# Reshaping a minibinder against RecX, swap by swap

A phenylalanine in a loop of RecX, a bacterial regulatory protein, offers an aromatic ring for a binder to gather around. The 64-residue minibinder studied here approaches it with helices 1 and 4, while the stretch between them runs past tyrosines and basic side chains of the target. Every structure and binding outcome below comes from a prediction model, and none has been measured.

Target sequence: MAQQTCLDYALHYISRYPKTESELKIKLMQKGYFSNDIEKAMNILKEKKFLSDELFVESYVRSELMNKGKPPIAIIKKLQEKGADKHLIMKIIKQNEEDVNSGVRERIKKEIASYKKRGEEGFDIIQKLMRKGYRLGDIKDVINNK

Starting binder: SALLRLMLERVAAAMAGDPSVAAAIGGDEEDGKDDSPAFIEDYQEQALRRLQRQQREEERRARQ

Computed backbone of the complex, before any changes:
């Protein structure tokens, strides 16, 4: 890259597009930077806490699980595909367990109401929610607690 | 602290949709297509808060 240092490119890039350490490394390699330059840039960004898998997973869990209530197993799988460590993912989910459970239950409520409005019945609703990745126990808890 | 100020400027520009960020990274806009705007915004806000906290700590120590 004739006009940009590896650090300058990486800084612009992750300011716009949040990335895990694994994803950023792959991107910088794809841009053609040398391994030494990549390592130096990533170490600087990590030292300043600007590149952080913990921040990435915290933000992803907050937006996708707590606020949107997406199926946890799908989100865990997606985060692993992005290169986040499974122990880190499970730690952060556990630390936010109450808010995650609340978000998931709220989403299940909305989905059930939507299915019922379209004329669907309880068993078919359960099957559809399970296909999306929701746990049977969570679905039953919402149905039984109203 | 010059690097910290640069990092703050980059995050703030990205959050504001400053075209200089898109120009600096070329045609890599497709790389974030699968990420939700809510996730991106939350990450950027938390990153900005972390950097601002670091800056305030540097300023506090300089005033002692």
């Amino acid at each position: 890259m004739a006009q940009q240092t590896c650090l300058d490119y990486a800084l612009h890039y992750i300011s716009r597009y949040p990335k895990t350490e694994s994803e950023l490394k792959i991107k910088l390699m794809q841009k053609g930077y040398f391994s030494n330059d990549i390592e130096k840039a990533m170490n600087i960004l990590k030292e300043k806490k600007f590149l952080s898998d913990e921040l990435f997973v915290e933000s992803y869990v907050r937006s996708e699980l707590m606020n949107k209530g997406k199926p946890p197993i799908a989100i865990i799988k997606k985060l692993q595909e992005k290169g986040a460590d499974k122990h880190l993912i499970m730690k952060i989910i556990k630390q936010n367990e109450e808010d995650v459970n609340s978000g998931v239950r709220e989403r299940i409520k909305k989905e059930i109401a939507s299915y019922k409005k379209r004329g669907e019945e309880g068993f078919d609703i359960i099957q559809k929610l399970m296909r999306k990745g929701y746990r049977l126990g969570d679905i039953k808890d919402v149905i039984n607690n109203k | 602290s010059a690097l910290l100020r640069l990092m703050l400027e980059r995050v703030a520009a990205a959050m504001a949709g400053d075209p200089s960020v898109a120009a600096a990274i070329g045609g890599d806009e497709e790389d974030g297509k699968d990420d939700s705007p809510a996730f991106i915004e939350d990450y950027q806000e938390q990153a900005l808060r972390r950097l601002q906290r670091q800056q305030r700590e540097e300023e506090r120590r300089a005033r002692q």

Each design applies a few swaps to the current lead, which is initially the starting binder. Swaps carry forward only when their design becomes the lead. Residues belong to the binder unless marked as those of RecX or the target.

## 1. A14L, V21Q, S36D and F39N

A14 rests on RecX S15, V21 lies against RecX R16, and S36 hydrogen-bonds to RecX E64 and K68. F39, in helix 4, nestles among the target's P18, F56, S59 and Y60.

This design is expected to be a far weaker binder, and the model cannot place it reliably. Trading a large nonpolar ring for a small amide is a plausible cause, though any of the swaps could contribute.

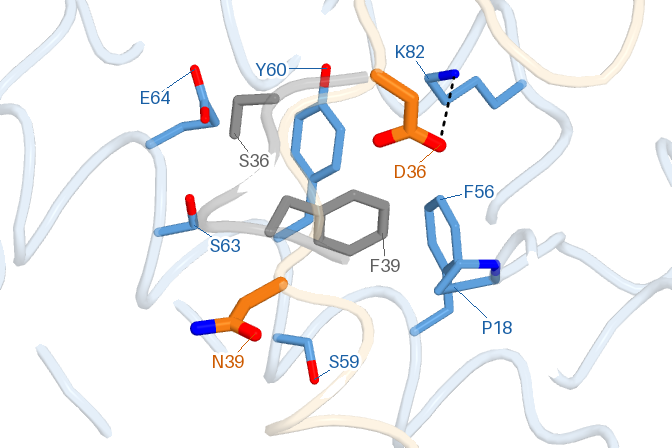
F39N and S36D near RecX P18, F56, Y60 and E64, with old side chains gray, new ones orange and target residues blue. In every panel, a dashed line is a polar contact in that particular model; the description keeps to bonds found in a majority of the models.

## 2. I25D and Y43L

I25, in helix 2, touches RecX Y9, H12, Y13, R16 and Y17. Y43, in helix 4, covers RecX P18, L55, F56 and S59 and hydrogen-bonds to the target's F50 backbone.

Predicted affinity is lower. D25 makes no lasting contact, while L43 keeps the tyrosine's packing partners without its hydrogen bond. Aspartate probably suits the aromatic patch poorly, and leucine may fill its space less completely.

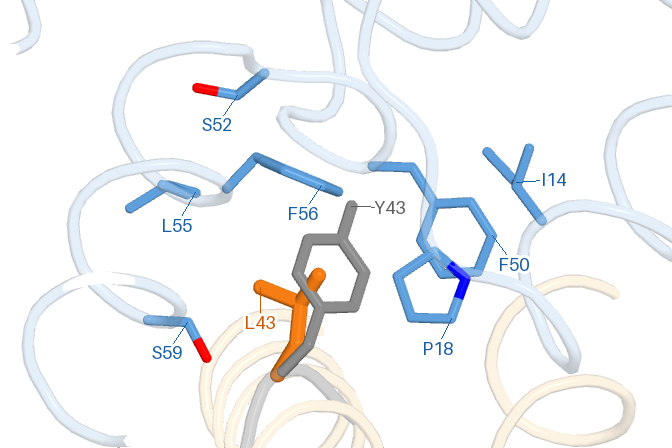
Y43L among RecX P18, F50, L55, F56 and S59.

## 3. F39V and Q44E

Valine replaces the ring lodged beside RecX P18 and F56. Glutamate replaces Q44, a helix 4 residue that hydrogen-bonds to the backbone of RecX S15.

By the model, binding is much less likely, and no dependable arrangement emerges. Valine may be too short for the pocket, and a charged glutamate cannot donate a hydrogen bond as glutamine does.

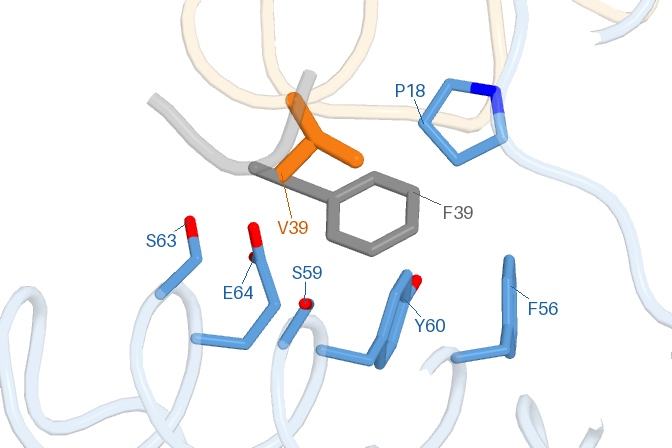
F39V beside RecX P18, F56, S59 and Y60.

## 4. R10Q, V21H, D28V and Q54G

R10 pairs with RecX D8 and hydrogen-bonds to its H12, while V21 touches its R16. Loop residue D28 engages RecX Y9, K27 and K31, and Q54 bonds to the target's K48 backbone.

Predicted affinity is about the same, so the lead stays. Q10 and H21 both hydrogen-bond with RecX H12, V28 only grazes the target, and G54 lets go. Gains may offset losses, or the lost polar contacts may be worth little.

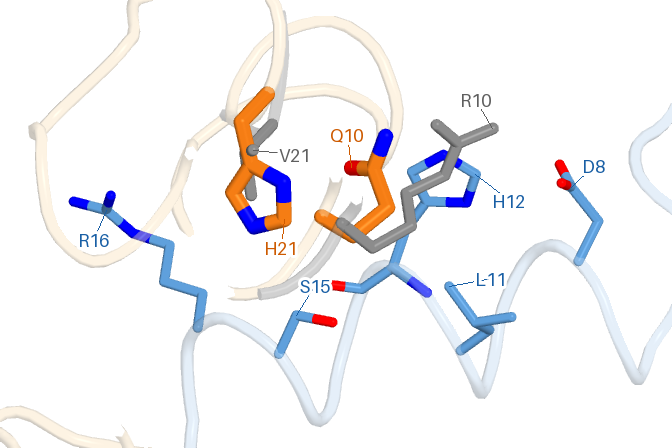
R10Q and V21H near RecX D8, L11, H12 and R16.

## 5. A24R and E29D

A24, in helix 2, touches RecX H12 and has a backbone hydrogen bond with its Q4. E29, in helix 3, has one with RecX Y17.

The model sees essentially no change in binding, and neither swap is kept. R24 adds a salt bridge to RecX D8, and D29 adds one to RecX R16. Such pairs may gain little because water already solvates the charges well.

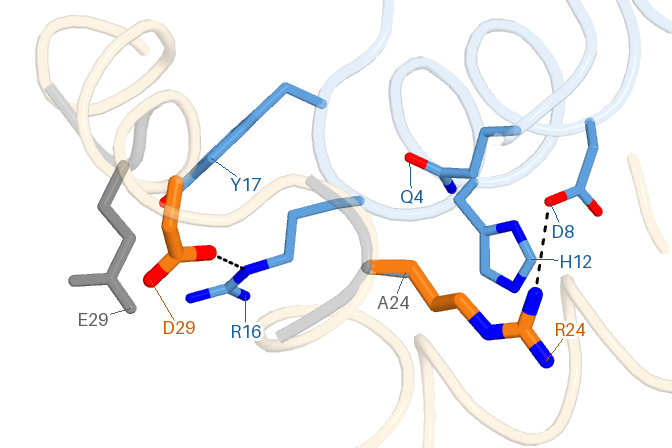
A24R and E29D with RecX Q4, D8, H12, R16 and Y17.

## 6. F39L and D42N

F39 spans the pocket from RecX P18 to Y60. A helical turn away, D42 hydrogen-bonds to RecX S59 and pairs with its R62.

Together the swaps are expected to hurt. L39 reaches the target's S59 and Y60 but misses its P18 and F56, and N42 merely brushes the aspartate's partners. Hydrophobicity alone may be insufficient at 39, although the lost charge at 42 could also matter.

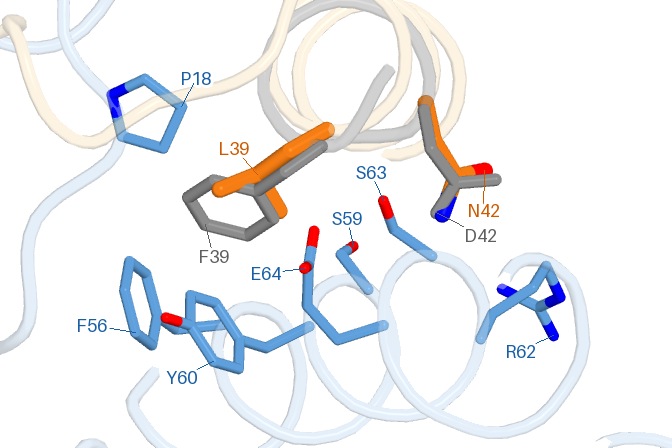
F39L and D42N near RecX P18, F56, S59, Y60 and R62.

## 7. E29L, D31E, F39E and L51I

In helix 3, E29 bonds to RecX Y17, and D31 engages RecX Y13, K19 and K27. In helix 4, F39 fills its pocket and L51 leans on RecX F50.

Predicted affinity falls sharply, leaving no trustworthy complex to inspect. Burying a carboxylate at 39 would probably be costly, but its effect cannot be separated from the others.

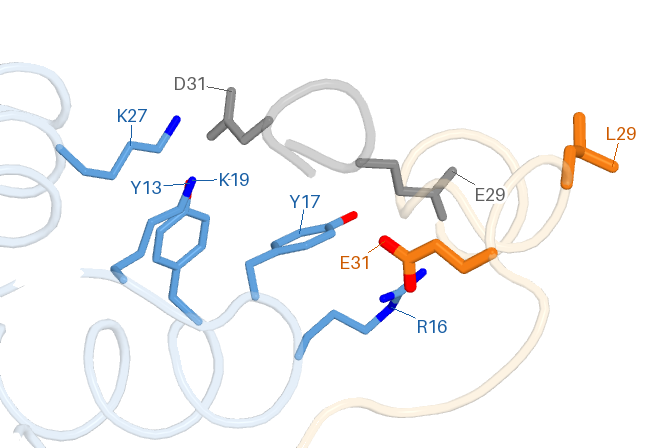
D31E and E29L, laid onto the lead's pose, near RecX Y13, R16, Y17, K19 and K27.

## 8. E45R and A47L

Both positions lie in helix 4. E45 has no regular partner on the target, while the methyl group of A47 meets RecX F50.

This design is expected to be a stronger binder and becomes the current lead. L47 touches both F50 and L55 of RecX, R45 stays free, and Y43 loses its hydrogen bond to the target's backbone. Fuller nonpolar packing is the likely benefit, though the charge reversal might help indirectly.

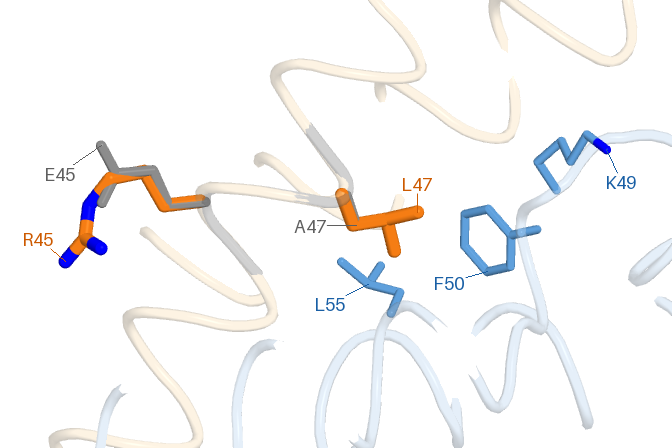
A47L and E45R with RecX K49, F50 and L55.

## 9. G26E and D35Q

These swaps fall in loops. G26 makes no sustained contact, and D35 forms a salt bridge with RecX K82.

Predicted affinity is higher, and both swaps join the lead. Q35 hydrogen-bonds to the backbone of RecX P18, D34 takes over the salt bridge, and D28 settles against RecX Y13. E26 remains unengaged. The loop may simply fit better, gaining a backbone contact while preserving the charge pair.

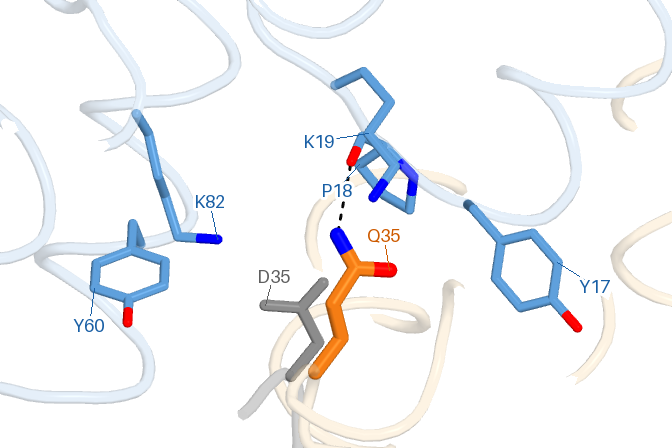
D35Q near RecX Y17, P18, K19 and K82.

## 10. L6V, R10L, V11P and Q35M

Along helix 1, L6 touches RecX L11, R10 engages RecX D8 and H12, and V11 meets RecX F50. Q35 holds the target's P18 backbone.

The model finds this design less likely to bind. V6 scarcely reaches its partner, L10 and M35 trade polar bonds for packing, and D34 loses its salt bridge. P11 still touches RecX F50, but proline may strain the helix.

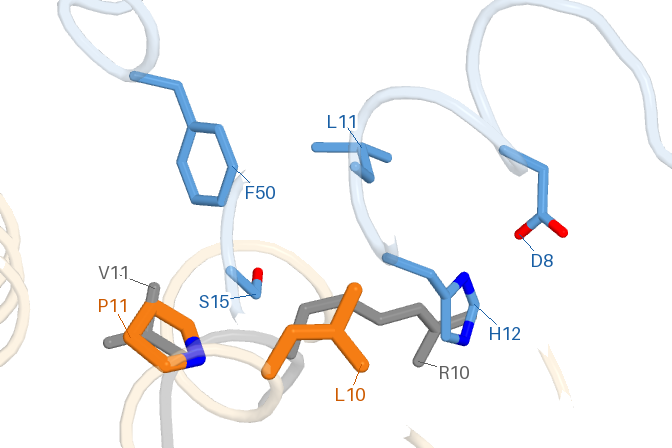
R10L and V11P near RecX D8, L11, H12 and F50.

## 11. M7L and R49E

M7, in helix 1, lies among RecX L11, K48 and F50. R49, in helix 4, has no consistent target contact.

A weaker binder is expected. L7 retains the same neighbors and E49 finds none, while S36 loses its bond to RecX E64 and D42 its packing against RecX S59. The contacts at the swapped positions do not explain the decline.

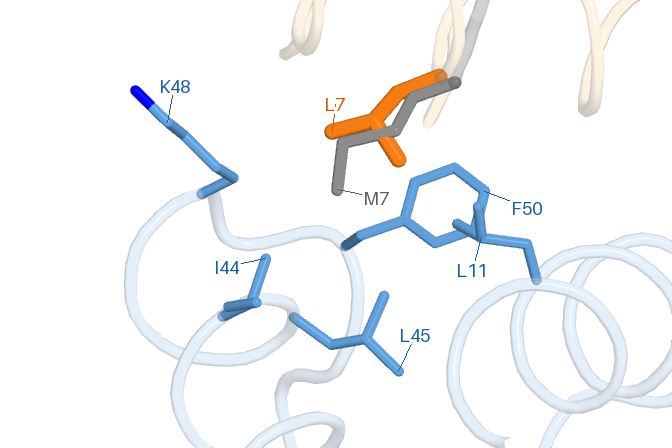
M7L among RecX L11, I44, L45, K48 and F50.

## 12. F39K and Q54M

Lysine takes the place of the ring beside RecX P18 and F56. Methionine replaces the glutamine bonded to the target's K48 backbone.

The pair lowers predicted affinity. K39 touches only Y60 and S63 of RecX, while M54 lies along RecX K48 and K49. Vacating the nonpolar part of the pocket probably outweighs any new packing.

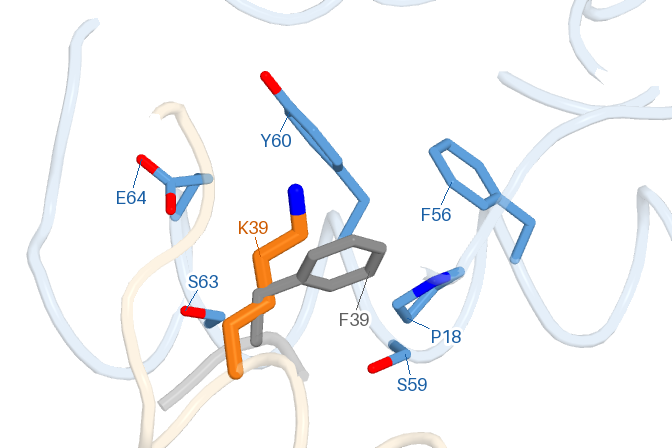
F39K near RecX P18, F56, Y60 and S63.

## 13. F39Q and L47Y

Both swaps alter nonpolar contacts of helix 4: F39 in its pocket, and L47 across RecX F50 and L55.

They are expected to hurt greatly. Q39 misses RecX P18 and F56. Y47 keeps the leucine's partners and adds a hydrogen bond, but helix 1 shifts, with L6 leaving RecX L11 and V11 leaving RecX F50. An underfilled pocket and crowding near 47 may compound each other.

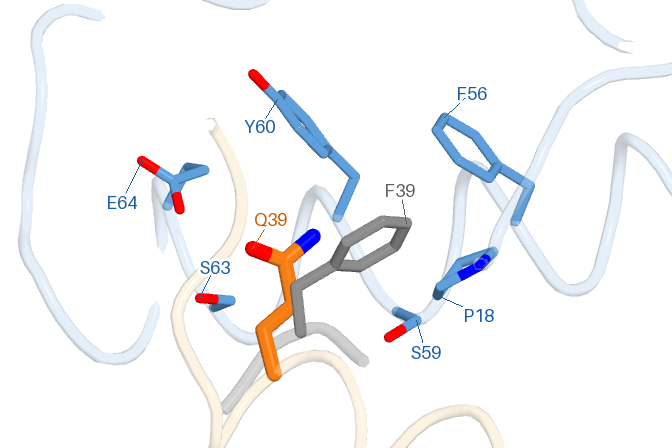
F39Q beside RecX P18, F56, Y60 and S63.

## 14. D34N and L47F

Loop residue D34 pairs with RecX K82, and L47 bridges the target's F50 and L55.

Binding becomes less likely, by the model. N34 disengages, and although F47 keeps both neighbors, helix 1 rearranges as it did alongside Y47. A ring may be too bulky here, but the missing salt bridge is another candidate.

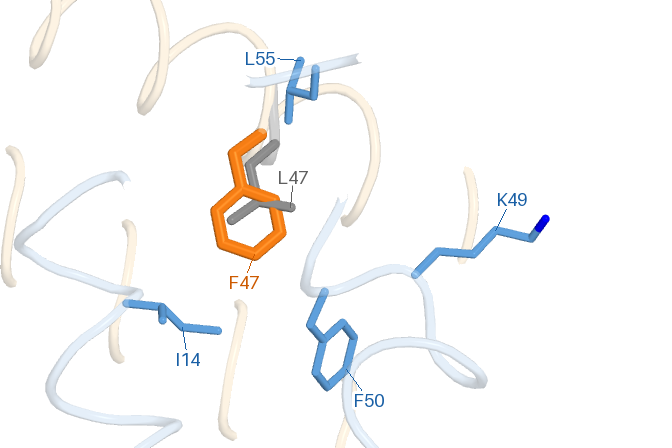
L47F with RecX I14, K49, F50 and L55.

## 15. S20T and F39Y

S20, in helix 2, skims RecX H12. F39, seated against RecX P18, F56, S59 and Y60, acquires a hydroxyl group.

Predicted affinity drops. T20 remains marginal, while Y39 picks up RecX S63 and loses RecX F56. The hydroxyl may displace the ring, which would make this pocket selective even among aromatics.

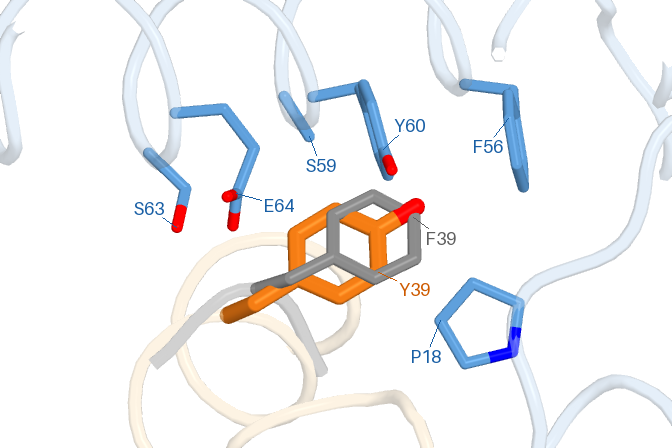
F39Y among RecX P18, F56, S59, Y60 and S63.

## 16. D31W and Y43I

D31 hydrogen-bonds with RecX Y13 and K19, touches its Y17 and pairs with its K27. Y43 covers RecX P18, L55, F56 and S59.

This variant is expected to be a weaker binder. W31 finds no stable contact, though neighboring E30 steps in at RecX Y13 and K19. I43 keeps the tyrosine's partners. The lost aspartate network and the smaller side chain at 43 may both cost something.

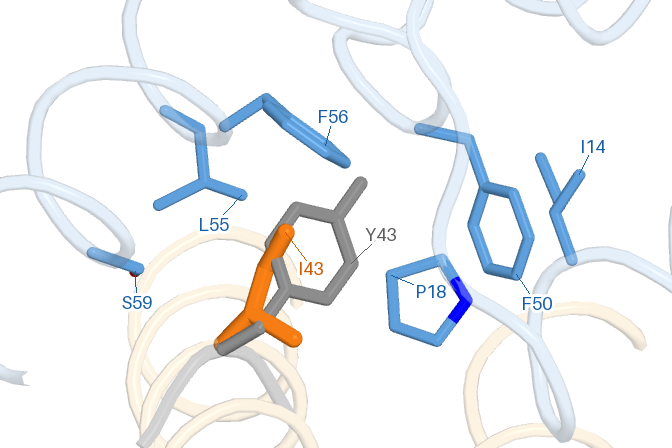
Y43I near RecX P18, L55, F56 and S59.

## 17. A14Y, D31L, Q44K and R50Y

A14 touches RecX S15, and Q44 bonds to that serine's backbone. D31 links RecX Y13, K19 and K27, while R50 lies against RecX L55.

Modelled affinity is far lower, although every new side chain reaches the target. Y14 and K44 meet RecX R16, Y50 meets RecX K49, and L31 keeps only nonpolar contacts. Lost polar bonds at 31 and added bulk are plausible causes. Helix 1 also shifts as in designs 13 and 14, so that movement does not require a ring at 47.

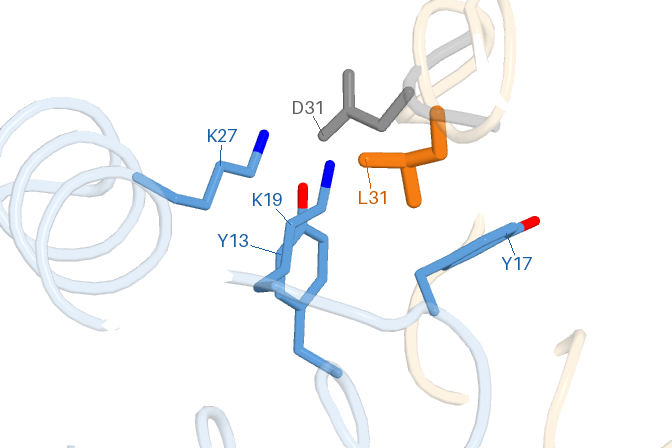
D31L with RecX Y13, Y17, K19 and K27.

## 18. M15R, I25V, D42Y and Q55L

M15 in helix 1 and Q55 in helix 4 have no regular target partners. I25 occupies the patch around RecX Y13, and D42 engages RecX S59 and R62.

The combination is expected to help, and it becomes the lead. Y42 lies against both of the aspartate's partners and hydrogen-bonds to RecX R62. V25 retains RecX H12, Y13 and Y17, while R15 and L55 stay free. Elsewhere, L4 and E58 reach RecX K48, and S36 loses its hydrogen bonds. The broad ring at 42 may be responsible, but no design tests it alone.

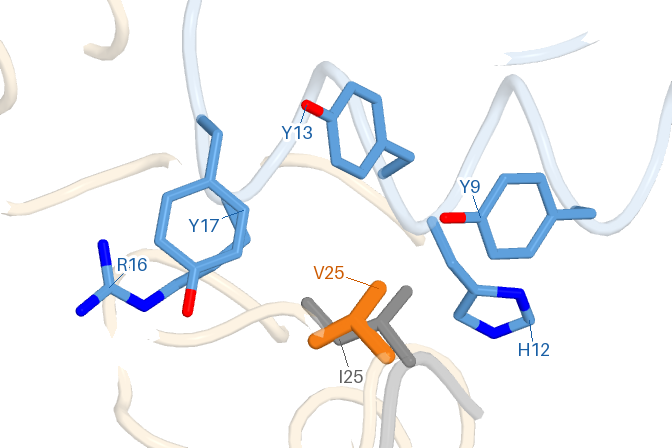
I25V among RecX Y9, H12, Y13, R16 and Y17.

## The resulting binder

Design 18 is the best overall, with far higher predicted affinity than the start and a confidently modelled interface. It carries M15R, I25V, G26E, D35Q, D42Y, E45R, A47L and Q55L.

Final sequence: SALLRLMLERVAAARAGDPSVAAAVEGDEEDGKDQSPAFIEYYQRQLLRRLQRQLREEERRARQ

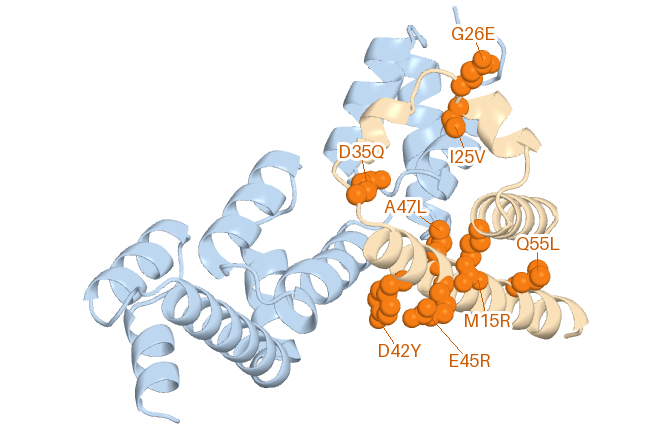
The whole complex, with RecX pale blue, the binder pale orange and side chains that differ from the start as orange spheres.

## What RecX wants from a binder

The predictions favor a largely nonpolar face on helix 4, anchored by phenylalanine at 39 against RecX P18, F56 and Y60. Every design replacing it fared worse, although each carried other swaps too. They also favor tyrosine at 43 and leucine at 47, with M7, V11 and L51 helping to surround RecX F50. Tyrosine at 42 can stand in for a salt bridge to RecX R62.

Between the outer helices, the favored designs have a branched nonpolar residue at 25, aspartate at 31, and D34 and Q35 reaching RecX K82 and the target's P18 backbone. Extra salt bridges around RecX D8 and R16 bring no evident predicted gain.

The predictions argue against small, polar or charged residues at 39, and even leucine or tyrosine there. More tentatively, they discourage aliphatic replacements at 43, rings at 47, hydrophobic residues at 31 and proline within helix 1.